Substitutions in a minibinder against an archaeal Rieske domain-containing protein

The starting design is a helical minibinder of 93 residues with no dependable predicted placement on its target, a Rieske domain-containing protein from Archaea. Every structure and outcome here reflects how a computational model sees the interface, and none comes from an experiment.

Target sequence: MTWKKIAEKGEVIAGKGKAFKIEGKQIAIFNQDGYHAIDDLCVHQDGSIAPGKLDGDIVECPLHFWHYNIKTGELTDYLKDVKLETYKVEARDDGIYVDV

Starting design: SEFERVYRRTRRALDRLFREARHDPARQRVLRVHGNTALRMFERYREDGAIPLRALDGIIRDLAREAREVGLGSSPNIRRFLRLARRARRLIR

Co-folded model of the target and the binder:
């Protein structure tokens, strides 16, 4: 696991998420009460979650309206024990870093 | 409204499907992943008036295919649900 710069400061707007590709992964970064990072691809048909509507800790995938907790990666709808990978994320002076 | 009446019948048809599948985890999974998703999308349309129609079409198609794969293809309940879901879909502009 290695810290890598994934975004510039300000690139993820407060209250929003943005998807990034790094190390062969597609990662959603959310700026909601701090930075949170999860895999960007919904387990249902690989829709991108990052542009989804955020309400507190819950993001809604825009394709089929499945819901994920951005801190834990847990799917909160319909299926038990489904979870997206989460990543440690830090804001540093020169950008946003994730431990991938 | 016609959409509302069809939606309510569609929801009840899914309830019957879950009762039919109550002892079959593979069938239950198909119904949760596709059936519940379709109903949530119809419910969002009831509330907000717009949804991603291509995604809804995909869910209905995937349900028809996967229901056959898990042995629900000949069920009167799956045929009724799909007929109602397709009717509800056609009422969305």
């Amino acid at each position: 696991m290695t810290w890598k710069k994934i975004a510039e400061k300000g690139e993820v707007i407060a209250g929003k998420g943005k998807a990034f590709k790094i190390e062969g992964k597609q990662i959603a970064i959310f700026n909601q009460d701090g930075y949170h990072a999860i895999d960007d691809l919904c387990v249902h048909q690989d829709g991108s979650i990052a542009p989804g509507k955020l309400d507190g800790d819950i993001v809604e995938c825009p394709l089929h309206f499945w819901h994920y907790n951005i801190k834990t990666g847990e799917l909160t709808d319909y299926l038990k024990d489904v979870k997206l990978e989460t990543y440690k994320v830090e804001a540093r002076d020169d950008g946003i870093y994730v431990d991938v | 409204s016609e959409f509302e009446r069809v939606y309510r019948r569609t929801r009840r048809a899914l309830d019957r499907l879950f009762r039919e599948a109550r002892h079959d985890p593979a069938r239950q999974r198909v119904l949760r992943v596709h059936g519940n998703t379709a109903l949530r999308m119809f419910e969002r349309y009831r509330e907000d008036g717009a949804i991603p129609l291509r995604a809804l079409d995909g869910i209905i198609r995937d349900l028809a295919r996967e229901a056959r794969e898990v042995g629900l293809g000949s069920s009167p309940n799956i045929r009724r649900f799909l007929r109602l879901a397709r009717r509800a879909r056609r009422l969305i502009r």

Each trial modifies the current lead, initially the starting design, and is compared with it.

1. What happens with R40->L + R44->E + D62->A, two substitutions on binder helix 2 and one on helix 3, where the old residues have no assignable contacts? The variant is a poorer predicted binder and is dropped. It also lacks a reliable position on the target, so contacts cannot explain the decline, and no single substitution can be blamed.

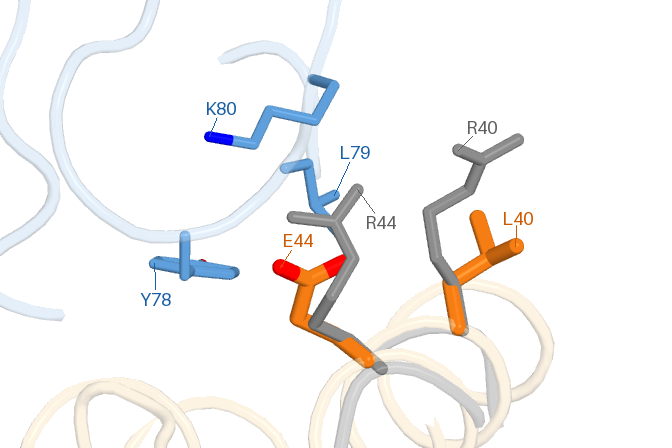
R40->L and R44->E near target Y78, L79 and K80, with the old binder laid onto the new pose, old side chains in gray, new ones in orange and target residues in blue. The close-ups each come from a single predicted structure, whose polar contacts are dashed; only those that persist from model to model count as bonds in the text.

2. How does the design respond to M41->S, which replaces a long nonpolar side chain on helix 2, its partners unknown, with a small polar one? The result is a poorer predicted binder, and M41 stays. The binder's placement remains uncertain. Losing nonpolar surface may be the cost, but there are no contacts to confirm it.

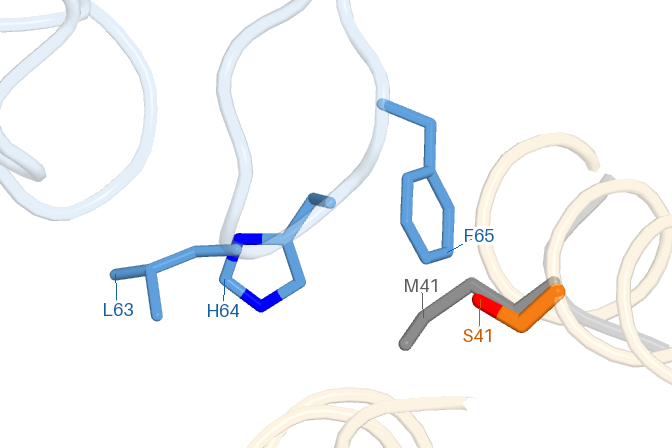
M41->S beside target L63, H64 and F65.

3. Does N36->F, which puts an aromatic ring at another helix 2 position with no established partner, make a difference? Predicted binding is about the same, and the starting design remains the current lead. The variant still has no settled orientation, suggesting that a ring here is not enough to anchor it.

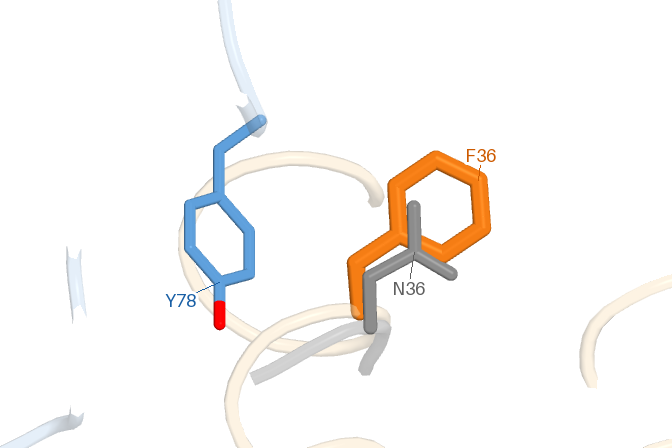
N36->F with target Y78.

4. What follows from V33->K, which trades a short branched residue on helix 2, also without defined contacts, for a long positively charged one? This is a better predicted binder and becomes the current lead. The binder now takes a definite position, with K33 lying against target H44, W66 and L79. Lysine has a hydrocarbon stem as well as a charged tip, and that stem probably reaches aromatic and aliphatic surfaces that valine cannot span.

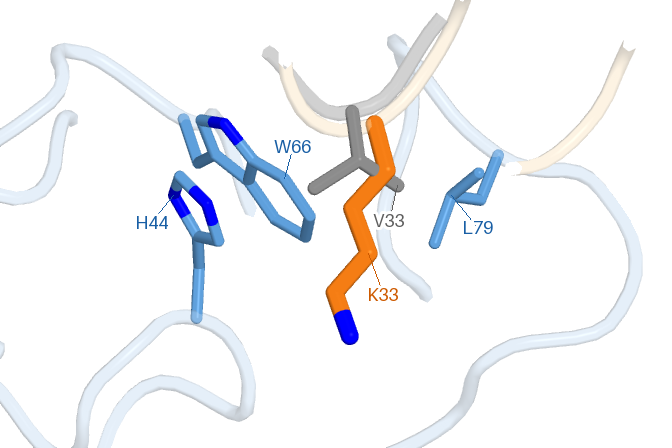
V33->K among target H44, W66 and L79.

5. On binder helix 2, T37 touches target H44 and H64 and hydrogen-bonds to W66, R40 rests against target F65 and Y78, and R44 meets target F65 while forming a salt bridge with E60. How does T37->W + R40->Y + R44->I fare? It is a far poorer predicted binder and is discarded. The binder loses its defined placement. Isoleucine cannot keep the salt bridge, and tryptophan may be too large for threonine's space, but the effects of the three substitutions cannot be separated.

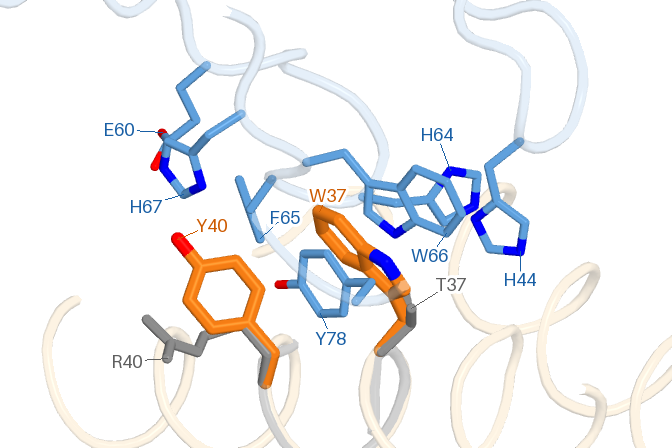
T37->W and R40->Y, with the variant laid onto the earlier design's pose, near target H44, E60, H64, F65, W66 and Y78.

6. What is the effect of N36->S + I59->V + I78->L? Beforehand, binder N36 contacts target Y78, I59 on helix 3 contacts target H44 and H64, and binder I78 on helix 4 has no lasting partner on the target. The combination makes a better predicted binder, and all three substitutions carry forward. S36 still meets Y78, V59 meets H44, and L78 stays out of steady contact. Smaller side chains might let the helices settle more comfortably, though the contacts show no obvious gain and credit cannot be assigned.

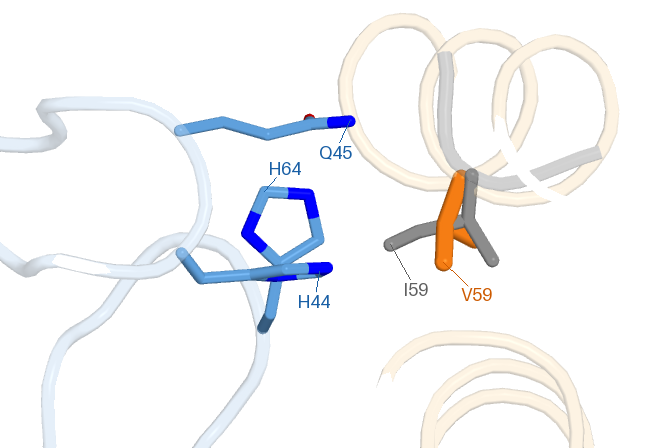
I59->V near target H44, Q45 and H64.

7. Does E69->A matter, given that this helix 3 glutamate makes no consistent contact with the target? Predicted binding is essentially unchanged, so the current lead keeps E69. Alanine finds no partner either, which suggests that the charge at this position contributes little to the interface.

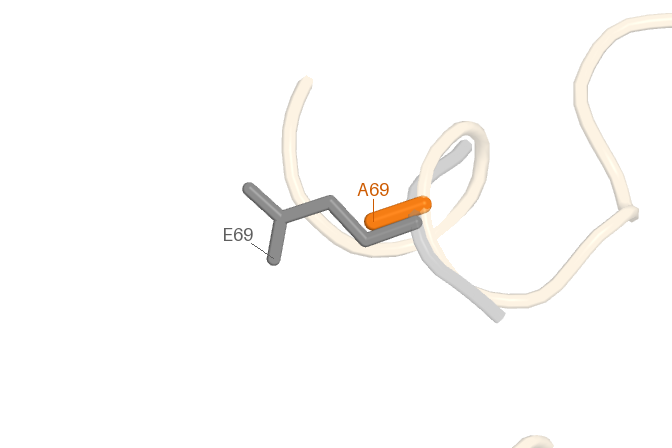
E69->A, with no target residue close enough to be drawn.

8. Binder G58, on helix 3, only grazes target Q45, so what does G58->S do? It yields a better predicted binder, which takes over as the current lead. S58 hydrogen-bonds with Q45, with both backbone and side-chain interactions. A glutamine amide can donate and accept hydrogen bonds, so offering it a small hydroxyl partner is a likely reason for the gain. Serine may also steady the helix relative to flexible glycine.

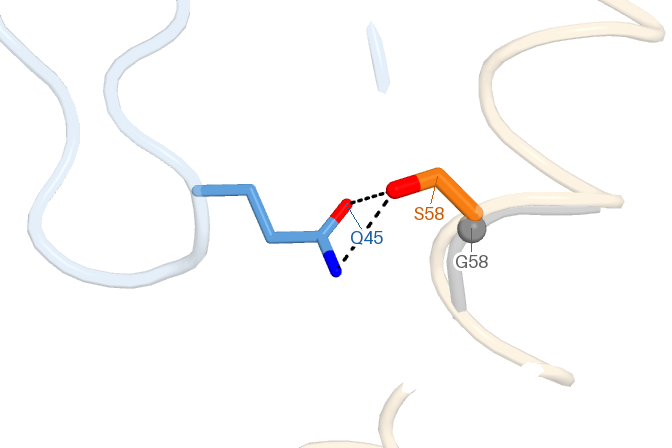
G58->S next to target Q45.

9. How does R11->E + S36->L turn out, when R11 on helix 1 has no regular target contact and S36 now only brushes target Y78? The pair gives a better predicted binder, and both substitutions are kept. E11 remains unengaged, while L36 sits against Y78. Nonpolar contact with the tyrosine ring is a plausible explanation, although this trial cannot exclude a contribution from the charge reversal on helix 1.

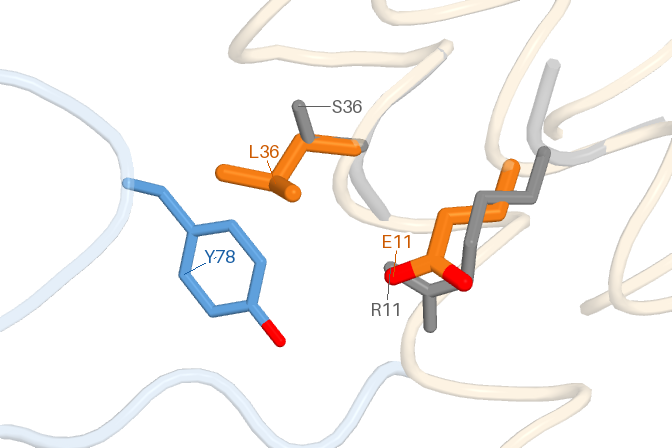
S36->L and R11->E, with target Y78 drawn.

10. With binder L36 resting on target Y78, what comes of L36->N, which restores the starting residue? The variant is a much poorer predicted binder, so leucine stays. N36 still contacts Y78, so the kind of contact appears to matter: a polar amide probably suits the ring less well than leucine does. Nonpolar phenylalanine makes no difference here in trial 3, but that design lacks K33 and a defined placement.

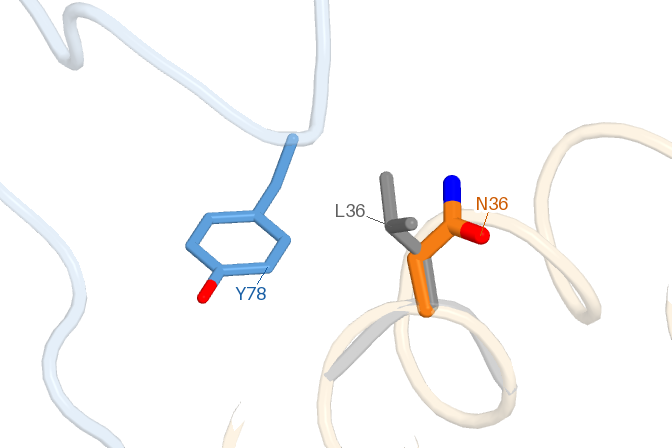
L36->N beside target Y78.

11. Binder D62, on helix 3, hydrogen-bonds to target Q45. What changes with D62->T? A better predicted binder results and becomes the current lead. T62 hydrogen-bonds to the same glutamine, so the contacts alone do not explain the improvement. One possibility is that a neutral hydroxyl is easier than a charged carboxylate to withdraw partly from water.

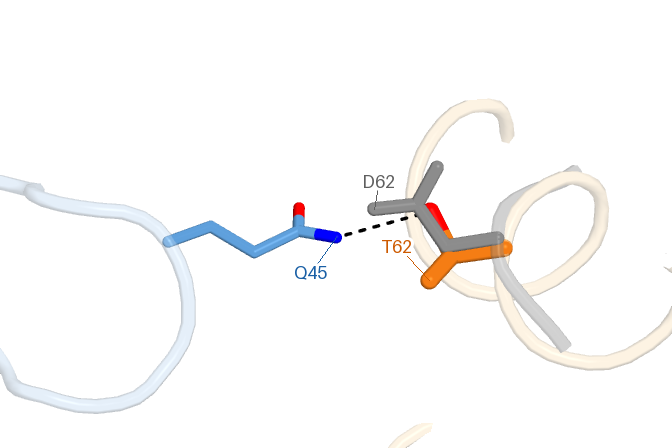
D62->T with target Q45.

12. What about P52->I, in the binder loop between helices 2 and 3, where proline nestles against target L63 and F65? This is a far poorer predicted binder, and P52 is retained. The variant can no longer be placed reliably. Since isoleucine is also nonpolar, hydrophobicity seems insufficient here, and proline's ring may be holding the loop in a shape that fits the target.

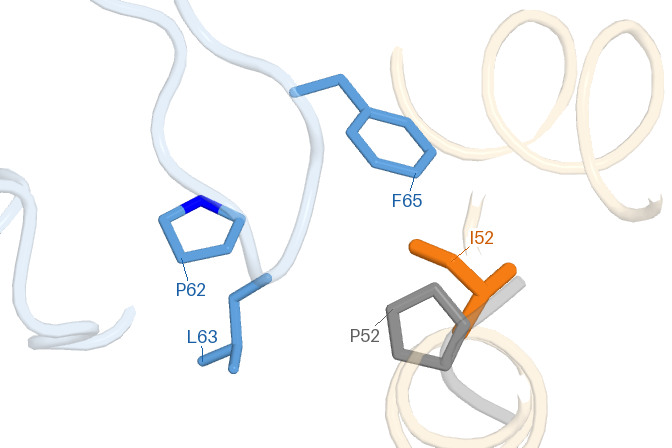
P52->I, with the variant laid onto the earlier design's pose, near target P62, L63 and F65.

13. Binder R40 lies along target Y78 in the current lead. How does R40->W compare? Tryptophan makes the design a much poorer predicted binder and is not adopted. No trustworthy arrangement of the complex remains. A broad, rigid ring may not fit where flexible arginine does, or the positive charge may matter. Either reading is compatible with the leucine and tyrosine variants of trials 1 and 5, though those include other substitutions.

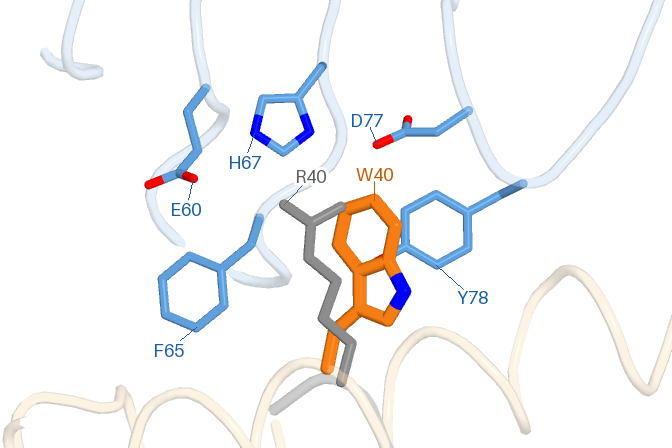
R40->W, with the variant laid onto the earlier design's pose, near target E60, F65, H67, D77 and Y78.

14. What results from A55->T on helix 3, where alanine touches target L63 and H64 and has a backbone hydrogen bond with H64? The outcome is a far poorer predicted binder, leaving the current lead as it is. The binder's position again becomes uncertain. A backbone hydrogen bond implies a close approach, so there is probably little room for threonine's branched side chain, which is also less favorable in a helix.

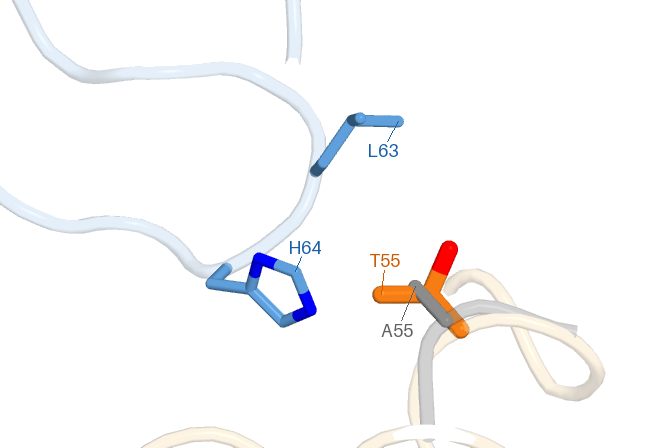
A55->T beside target L63 and H64.

15. Binder K33 contacts target H44, W66 and L79 and has a backbone hydrogen bond with H44, T62 hydrogen-bonds to target Q45, and binder loop residue L72 has no persistent target contact. Where does K33->Y + T62->E + L72->M leave the design? It is a much poorer predicted binder, and the set is rejected. Y33 preserves lysine's contacts, E62 only skims Q45, M72 stays unengaged, and binder R32 gains contact with target L79. The lost hydrogen bond and the return of negative charge at position 62 could be responsible, in keeping with trial 11, but the other substitutions may share the blame.

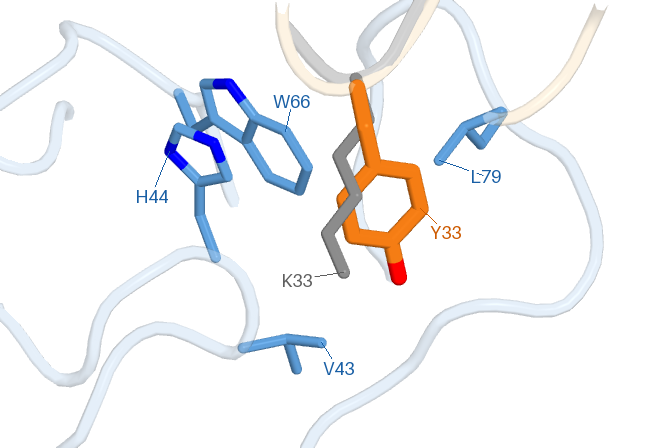
K33->Y among target V43, H44, W66 and L79.

16. What does R32->L do on helix 2, where arginine makes only glancing contact with target Y78 and L79? It produces a better predicted binder and is carried forward. L32 settles against L79, and the likely benefit is that two nonpolar side chains now shield each other from water where a charged one had little purchase.

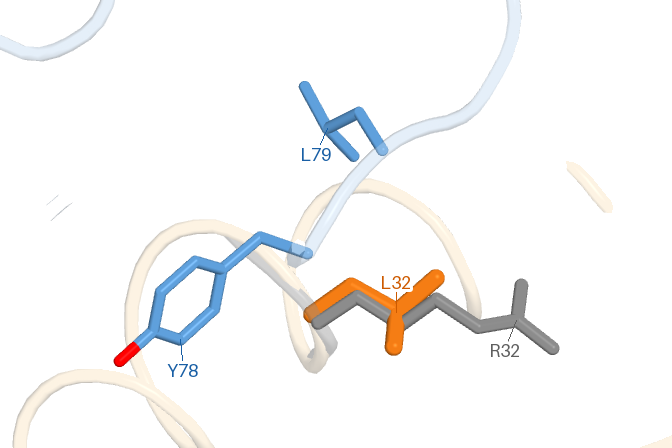
R32->L near target Y78 and L79.

The best design overall is the one from trial 16, a far better predicted binder than the start, with a confidently modelled interface. It carries R11->E + R32->L + V33->K + N36->L + G58->S + I59->V + D62->T + I78->L.

Final design: SEFERVYRRTERALDRLFREARHDPARQRVLLKHGLTALRMFERYREDGAIPLRALDSVIRTLAREAREVGLGSSPNLRRFLRLARRARRLIR

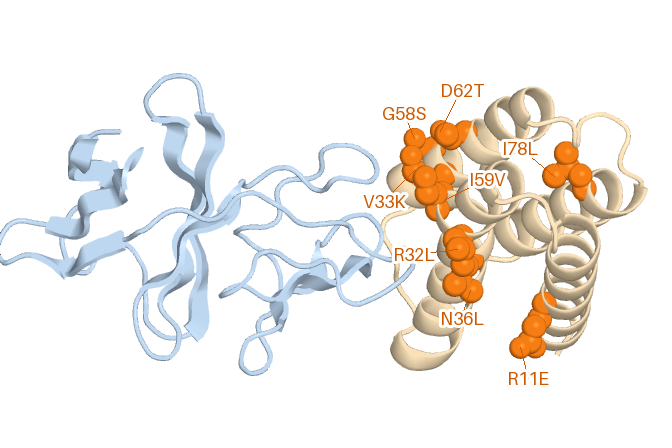
The whole final complex, with the target in pale blue, the binder in pale orange and side chains that differ from the start as orange spheres.

What does this target want from a binder? The predictions favor two helices and their connecting loop covering a site made mostly of target loops, together with strand residues E60, F65 and W66. On binder helix 2, they favor leucines at 32 and 36 against target L79 and Y78 respectively, and a long lysine at 33 that reaches target W66 and L79 and has a backbone hydrogen bond with H44. Flexible R40 meets target Y78, and nonpolar M41 covers target H64 and F65. Other modelled contacts are not tested individually: binder R29 touches target L79, binder H34 and T37 hydrogen-bond to target H44 and W66 respectively, and binder R44 pairs with target E60.

In the binder loop, I51 and P52 cover target F65, with proline also meeting L63. Along helix 3, the predictions favor compact side chains: alanine at 55 and valine at 59 by target H64, and neutral, hydroxyl-bearing serine at 58 and threonine at 62 for target Q45.

The predictions argue against asparagine at binder position 36, tryptophan at 40, serine at 41, isoleucine at 52 and threonine at 55. Acidic residues at 62 and a combined hydrophobic replacement of 37, 40 and 44 also look unfavorable, though much of that evidence comes from grouped substitutions.